Interviewer: The target is a STAS/SEC14 domain-containing protein from Alphaproteobacteria.

Target sequence: MDADCAYRHCVGAIHGSVTLAVQRDMLWISVTKEAAGEDLLECFRHALASGHLATKMPTLVDLSSFTGNVDWQAIDQIRQLAPWGTGKGPRSRVAYVSRDSFFRFMLKIVEVLFPMTSHRQFDDQAHALEWLGEQR

Starting minibinder: MSKRAKQLVEALKLFAKELKKRYPDMTPEELQEIIVKIIKDGEEDFPGEILDRIVDEVKEELDKILE

A model of the two together, with the target as the first chain:
């Protein structure tokens, strides 16, 4: 475990997993293969109970290995768990790493569901991290 | 209908419910215009026939939501 990692939780199996980590005041989410939306929801519930999540936390969502279906019911339940992005200061940023052009389309919908945060898709992690670093 | 199209329909239904909750005075025409803009932005990713079917399925759900 990285010495700077405040929290890490992984849910899933060989057919797909969700890893959620809080490191250097940043939220890292990795979703692989055909991970179920209920595994993502479990990760968020566990992380909220841990006390390590903040509402203005810059977030990287690594979808580069995700081949499953978006579970919009799980996303809606996550939306209801906490007022993500609220509080004083500029809007926090959520970067999505994926080369899948369909997901760019889905982000229009995500922006309505999570209006207190900025959402953007990137082809690679380096550009995503650069954009997230612009958040002060 | 493809998996991608079904996921888009599911997402748009949730979108419509959230917009109606947030803006209860929104007319059916205003909501439809927003949905068409989202679908049109995706035109590069779907054949026109698929987009038309998505609009039809979402319109049926919109009628239920706005009823």
């Amino acid at each position: 475990m990285d010495a700077d990692c405040a929290y890490r939780h992984c849910v899933g199996a060989i057919h797909g997993s969700v890893t959620l980590a809080v490191q250097r005041d940043m939220l890292w989410i990795s979703v692989t293969k055909e991970a179920a939306g209920e595994d993502l929801l479990e990760c968020f519930r566990h992380a909220l109970a841990s006390g390590h999540l903040a509402t203005k936390m810059p977030t990287l969502v690594d979808l580069s290995s995700f081949t499953g279906n978006v579970d919009w019911q799980a996303i809606d339940q996550i939306r209801q768990l906490a007022p993500w992005g609220t509080g004083k200061g500029p809007r926090s940023r959520v970067a999505y790493v994926s080369r899948d052009s369909f997901f760019r389309f889905m982000l229009k919908i995500v922006e309505v569901l999570f209006p207190m945060t900025s959402h953007r898709q990137f082809d690679d992690q380096a550009h995503a991290l650069e954009w997230l670093g612009e958040q002060r | 209908m493809s998996k991608r199209a079904k996921q888009l329909v599911e997402a748009l239904k949730l979108f419509a419910k959230e917009l109606k909750k947030r803006y209860p005075d929104m007319t059916p025409e205003e909501l439809q215009e927003i949905i068409v803009k989202i679908i049109k932005d995706g035109e590069e990713d779907f054949p026109g026939e698929i987009l038309d079917r998505i609009v039809d399925e979402v319109k049926e759900e919109l009628d239920k939501i706005l009823e």

Designer: All structures and outcomes here are computed predictions, not measurements, and real binding may differ.

Interviewer: The first trial combines R4P and D45L. What do the original residues do?

Designer: In the binder's first helix, Arg4 forms a salt bridge with target Asp100 and rests against Phe102. In its second, Asp45 hydrogen-bonds to target Ser101. The variant ranks lower, with no reliable placement on the target. Proline removes the charge and may disturb the helix, but either mutation could be responsible.

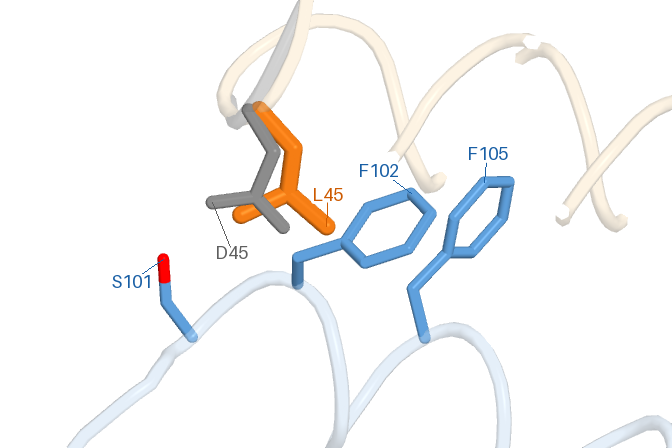
D45L overlaid on the earlier pose near Ser101, Phe102 and Phe105, with the old side chain gray, the new one orange and target residues blue. Here and below, any dashes link polar atoms that lie close in one sampled model; a bond that most other predictions lack is treated as absent in the text.

Interviewer: What about E18M with F46H?

Designer: The binder's Glu18, in the first helix, pairs with target Arg79 and touches Leu113, while its loop residue Phe46 lies against target Phe102 and Phe105. Predicted binding is essentially unchanged, so the starting sequence remains the working design. Met18 keeps the Leu113 contact, His46 moves to target Arg104, and binder Arg22 and Asp45 lose hydrogen bonds. The contacts don't explain why these losses are tolerated.

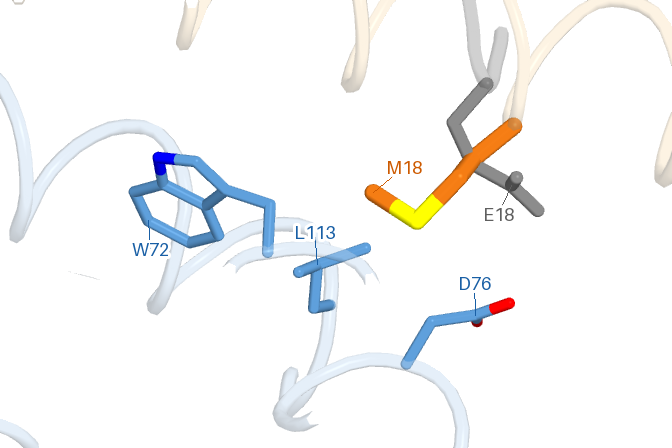
E18M near target Trp72, Asp76 and Leu113, with the old binder overlaid on the new pose.

Interviewer: And L8K?

Designer: Leu8, in the binder's first helix, sits against target Phe105 and Met106. The mutation is predicted to impair binding, and no dependable binding mode emerges. Burying a charge against these nonpolar side chains is probably too costly.

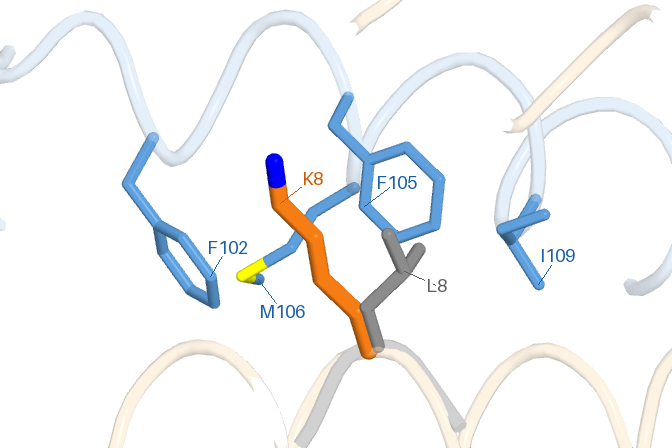
L8K beside target Phe102, Phe105, Met106 and Ile109.

Interviewer: What happens with D41Q and D45F?

Designer: Both are in the binder's second helix. Asp41 only grazes target Phe105 and Lys108, and Asp45 has its hydrogen bond to Ser101. The modelled interface improves greatly, and this becomes the working design.

Gln41 lies against target Phe105 and hydrogen-bonds to Lys108. Phe45 covers Ser101, Phe102 and Phe105, although binder Phe46 gives up its Phe105 contact. The aromatic patch probably prefers these larger, neutral partners to carboxylates, but their contributions can't be separated.

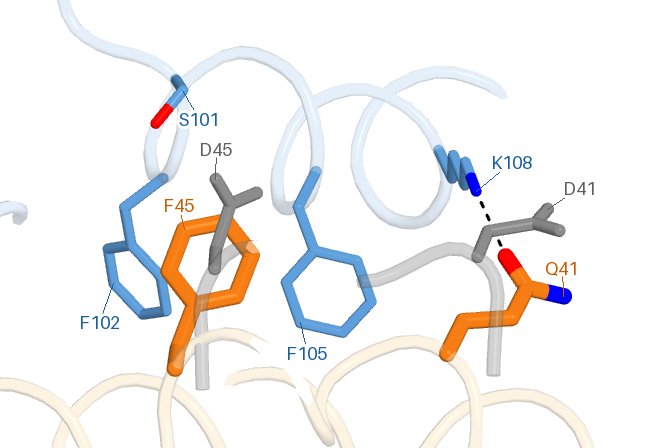
D45F and D41Q with target Ser101, Phe102, Phe105 and Lys108.

Interviewer: How about E18D with Q41T?

Designer: Binder Glu18 pairs with target Arg79, and Gln41 engages Phe105 and Lys108. This variant ranks lower. Asp18 retains the salt bridge and touches Leu113, but Thr41 loses the hydrogen bond and hardly reaches Phe105. Binder Phe15 also loses target Ile109. Threonine may be too short, and both replacements are poorer helix formers.

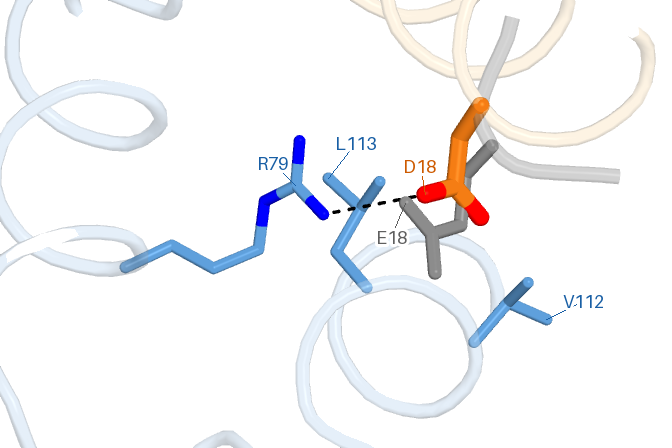
E18D near target Arg79, Val112 and Leu113.

Interviewer: What does E18N do alone?

Designer: It replaces the same partner of target Arg79, and predicted binding is reduced. Asn18 hydrogen-bonds to that arginine and touches Leu113. Since the methionine variant tolerates losing the charge, asparagine's poor fit to a helix may matter more.

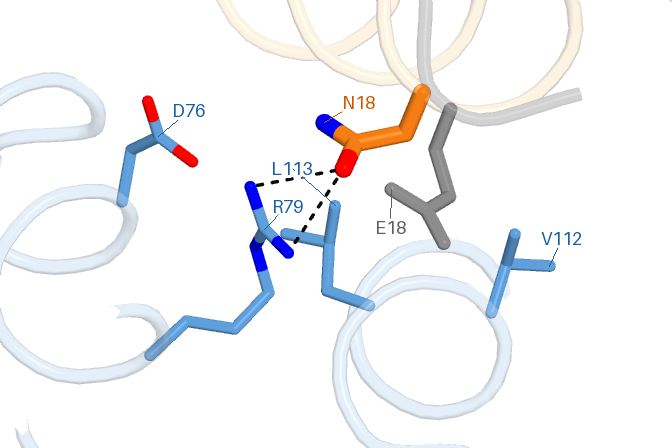
E18N among target Asp76, Arg79, Val112 and Leu113.

Interviewer: Next, Q7K and E18R?

Designer: Gln7, in the binder's first helix, touches target Asn69 and Val70, hydrogen-bonding to the former and to the latter's backbone. Its own backbone bonds to Trp72. Glu18 again faces target Arg79. The variant ranks far lower and has no trustworthy docked position. Arg18 would bring like charges together, and lysine can't accept hydrogen bonds as glutamine does, so both are suspects.

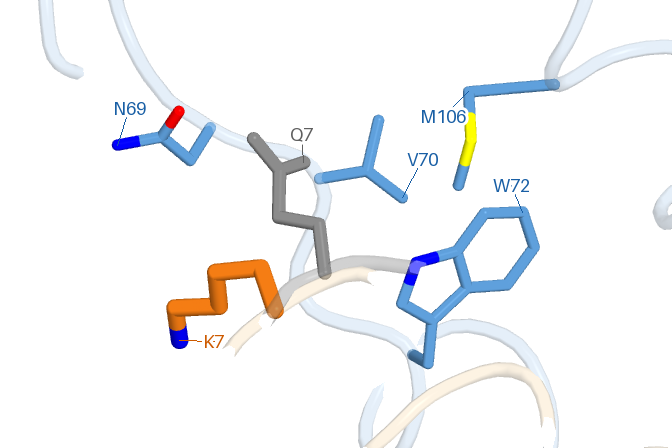
Q7K with target Asn69, Val70, Trp72 and Met106.

Interviewer: And E18G?

Designer: The binder side chain paired with target Arg79 is removed altogether. The modelled interface deteriorates. Gly18 makes no consistent contact with the target, and its flexibility may loosen this part of the helix.

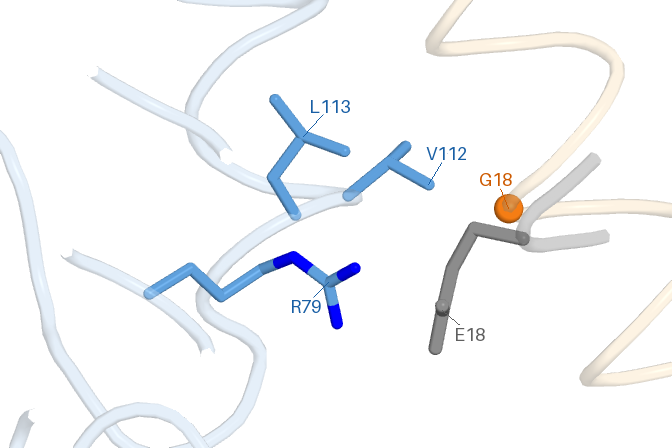
E18G opposite target Arg79, Val112 and Leu113.

Interviewer: What about R4S with E10R?

Designer: Binder Arg4 engages target Asp100 and Phe102, and Glu10, in the same helix, leans on Trp72. Together the mutations are predicted to impair binding. Ser4 still touches Phe102, Arg10 only brushes Trp72, and binder Gln7 sits less closely against target Asn69. Losing the Asp100 salt bridge is a plausible cause, though this trial doesn't isolate it.

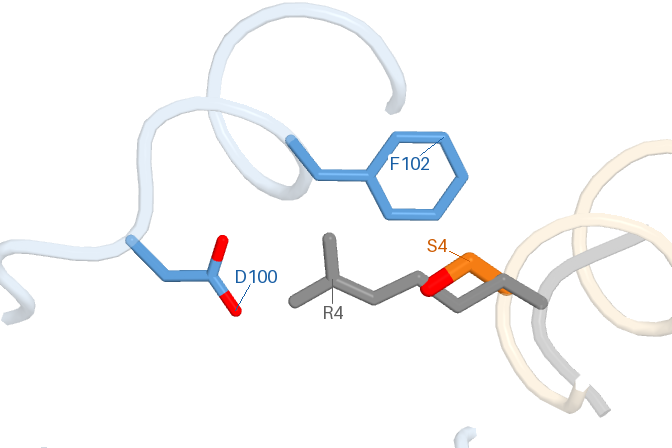
R4S beside target Asp100 and Phe102.

Interviewer: How does Q7L fare?

Designer: Binder Gln7 supplies the hydrogen bonds to target Asn69, Val70 and Trp72. Predicted binding stays about level, and the mutation isn't kept. Leu7 touches Asn69 and preserves the backbone bond to Trp72. The side-chain bonds seem dispensable, perhaps because they offer little gain over bonding to water.

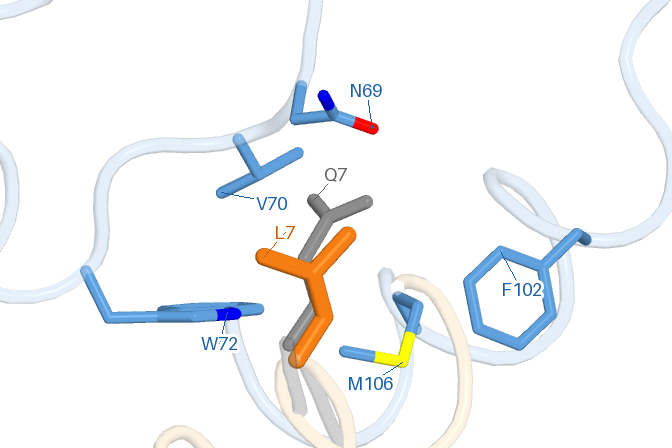
Q7L among target Asn69, Val70, Trp72, Phe102 and Met106.

Interviewer: And A11G?

Designer: Ala11, in the binder's first helix, points at target Trp72 and Ile109. The variant ranks higher and becomes the working design. Gly11 only skims those residues, and binder Glu10 loses its hold on Trp72, so the contacts don't explain the gain. Removing the methyl group might let the helix settle more comfortably, despite glycine's usual cost to helices.

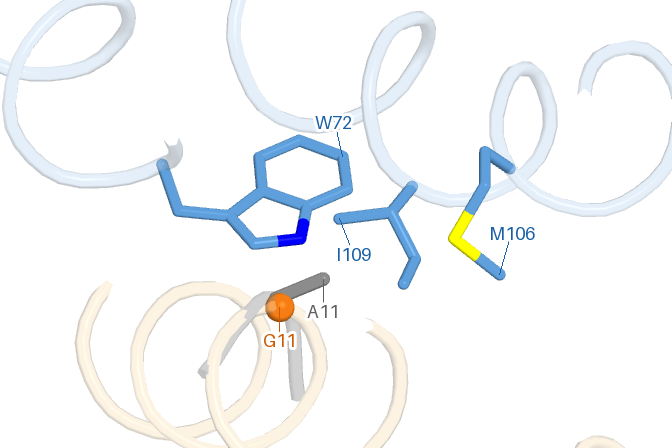
A11G facing target Trp72, Met106 and Ile109.

Interviewer: What follows from L12K and F15H?

Designer: In the binder's first helix, Leu12 touches target Ile109, and Phe15 touches Ile109 and Val112. Predicted binding is sharply reduced. The binder adopts a different pose, in which neither new residue keeps a stable target contact. This nonpolar surface probably can't compensate polar groups for the water they would lose, though the blame can't be divided.

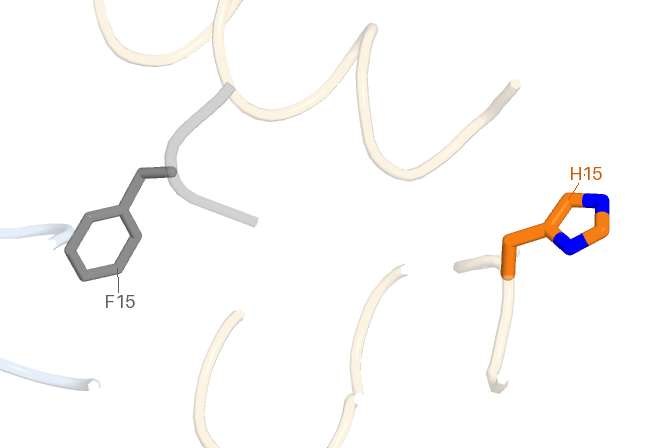
F15H with the old binder overlaid on the new pose and no target residue near enough to draw.

Interviewer: What about L8F with L14V?

Designer: Binder Leu8 contacts target Phe105 and Met106, while Leu14, further along the helix, meets Asp76 and Leu113. The pair ranks lower. Phe8 adds Ile109 and Val14 keeps both partners, but binder Leu12 loses Ile109 and binder Ile38 loses Phe105. The larger ring may crowd out its neighbours, and valine is also less suited to a helix.

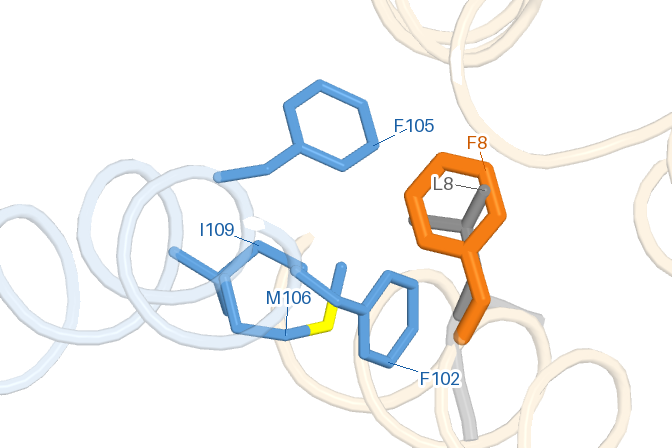
L8F against target Phe102, Phe105, Met106 and Ile109.

Interviewer: And R4W?

Designer: Binder Arg4 has both its salt bridge to target Asp100 and its contact with Phe102. With tryptophan, the modelled interface deteriorates. Trp4 retains only Phe102. As the proline and serine variants also lack the charge and rank lower, the salt bridge likely matters.

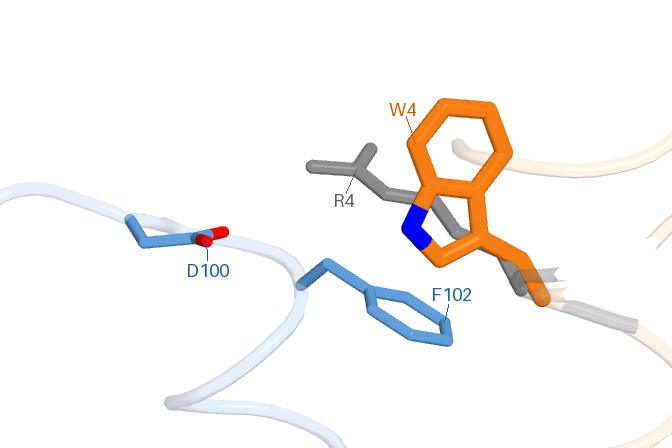
R4W near target Asp100 and Phe102.

Interviewer: How do L14I and E18D do together?

Designer: Binder Leu14 touches target Asp76 and Leu113, and Glu18 engages Arg79 and Leu113. Predicted binding is reduced. Ile14 adds Trp72 and Asp18 keeps both partners, while binder Arg22 slips off target Pro115. Those contacts explain little. Both replacements favor helices less than the originals, which may contribute.

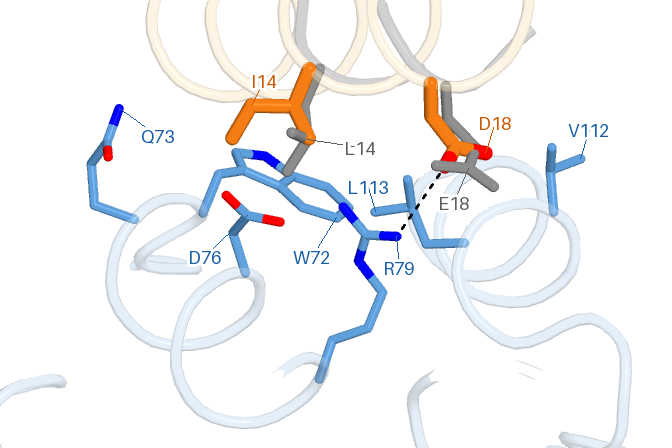
L14I and E18D with target Trp72, Gln73, Asp76, Arg79, Val112 and Leu113.

Interviewer: What happens with F15M and E18A?

Designer: Binder Phe15 rests on target Ile109 and Val112, and Glu18 on Leu113 while pairing with Arg79. The mutations are predicted to improve binding, and both enter the working design.

Met15 keeps both nonpolar partners, Ala18 hardly reaches Arg79 or Leu113, and binder Leu19 now meets target Val112. Flexible methionine may allow a closer fit, while alanine supports the helix in a way aspartate, asparagine and glycine don't. Neither mutation can be credited alone.

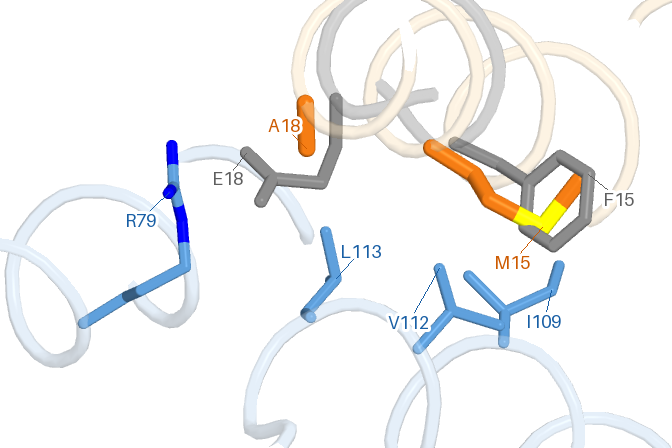
F15M and E18A beside target Arg79, Ile109, Val112 and Leu113.

Interviewer: And Q7V with E10Y?

Designer: Binder Gln7 has its hydrogen bonds to target Asn69, Val70 and Trp72 and also touches Phe102. Glu10 just brushes Trp72. The variant ranks about the same and isn't carried forward. Val7 keeps the Asn69 contact and the backbone bond to Trp72, while Tyr10 lies against target Trp72 and Gln73. Gains and losses may cancel, or both may be minor.

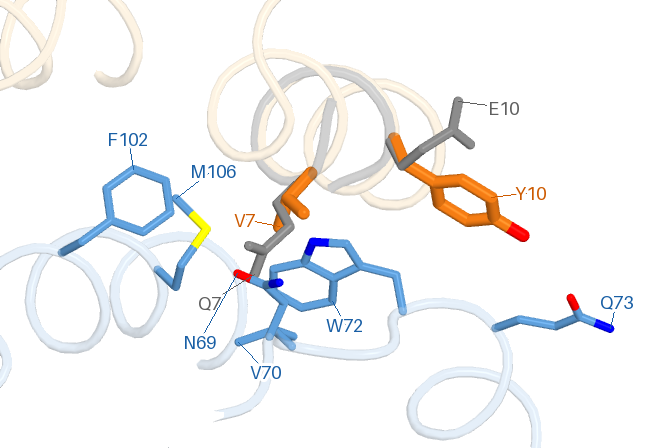
Q7V and E10Y with target Asn69, Val70, Trp72, Gln73, Phe102 and Met106.

Interviewer: Which design comes out best overall?

Designer: The one carrying A11G, F15M, E18A, D41Q and D45F. It ranks far higher than the start, and its interface is predicted with confidence.

Final sequence: MSKRAKQLVEGLKLMAKALKKRYPDMTPEELQEIIVKIIKQGEEFFPGEILDRIVDEVKEELDKILE

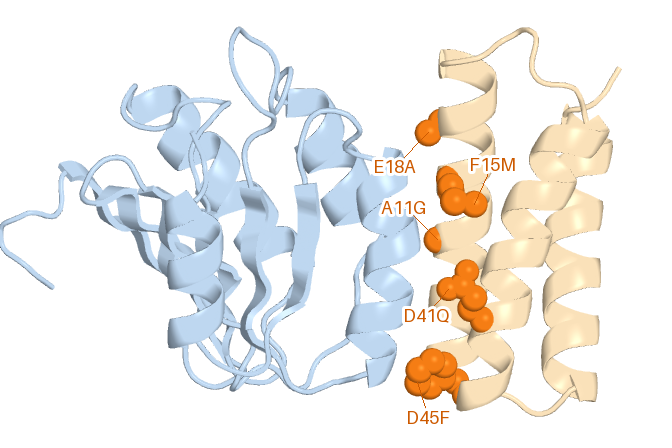
The final complex, with the target pale blue, the binder pale orange and side chains that differ from the start as orange spheres.

Interviewer: What does this target want from a binder?

Designer: The predictions favor nonpolar cover for the target's helical surface from Phe102 to Leu113. The binder's Leu8, Leu12, Leu14, Met15 and Leu19 supply it from the first helix. From the second, Ile38, Gln41 and Phe45 gather around target Phe105. The largest predicted gain comes with an aromatic ring at binder position 45 together with a long, neutral side chain at 41 that hydrogen-bonds to target Lys108.

At the edges, the predictions favor binder Arg4 opposite target Asp100, and Arg22 reaches the target's Val112 backbone and Pro115. The salt bridge to target Arg79 appears optional, with a good helix former such as alanine suiting binder position 18, at least alongside Met15. Binder position 11 does better with glycine than alanine, and position 7 tolerates nonpolar replacements.

The predictions argue against charged or polar residues at binder positions 8, 12 and 15, against losing the charge at 4, and against poor helix formers at 18. With less certainty, because other mutations accompany them, they also discourage extra bulk at 8, branching next to the backbone at 14, and a positive charge facing target Arg79.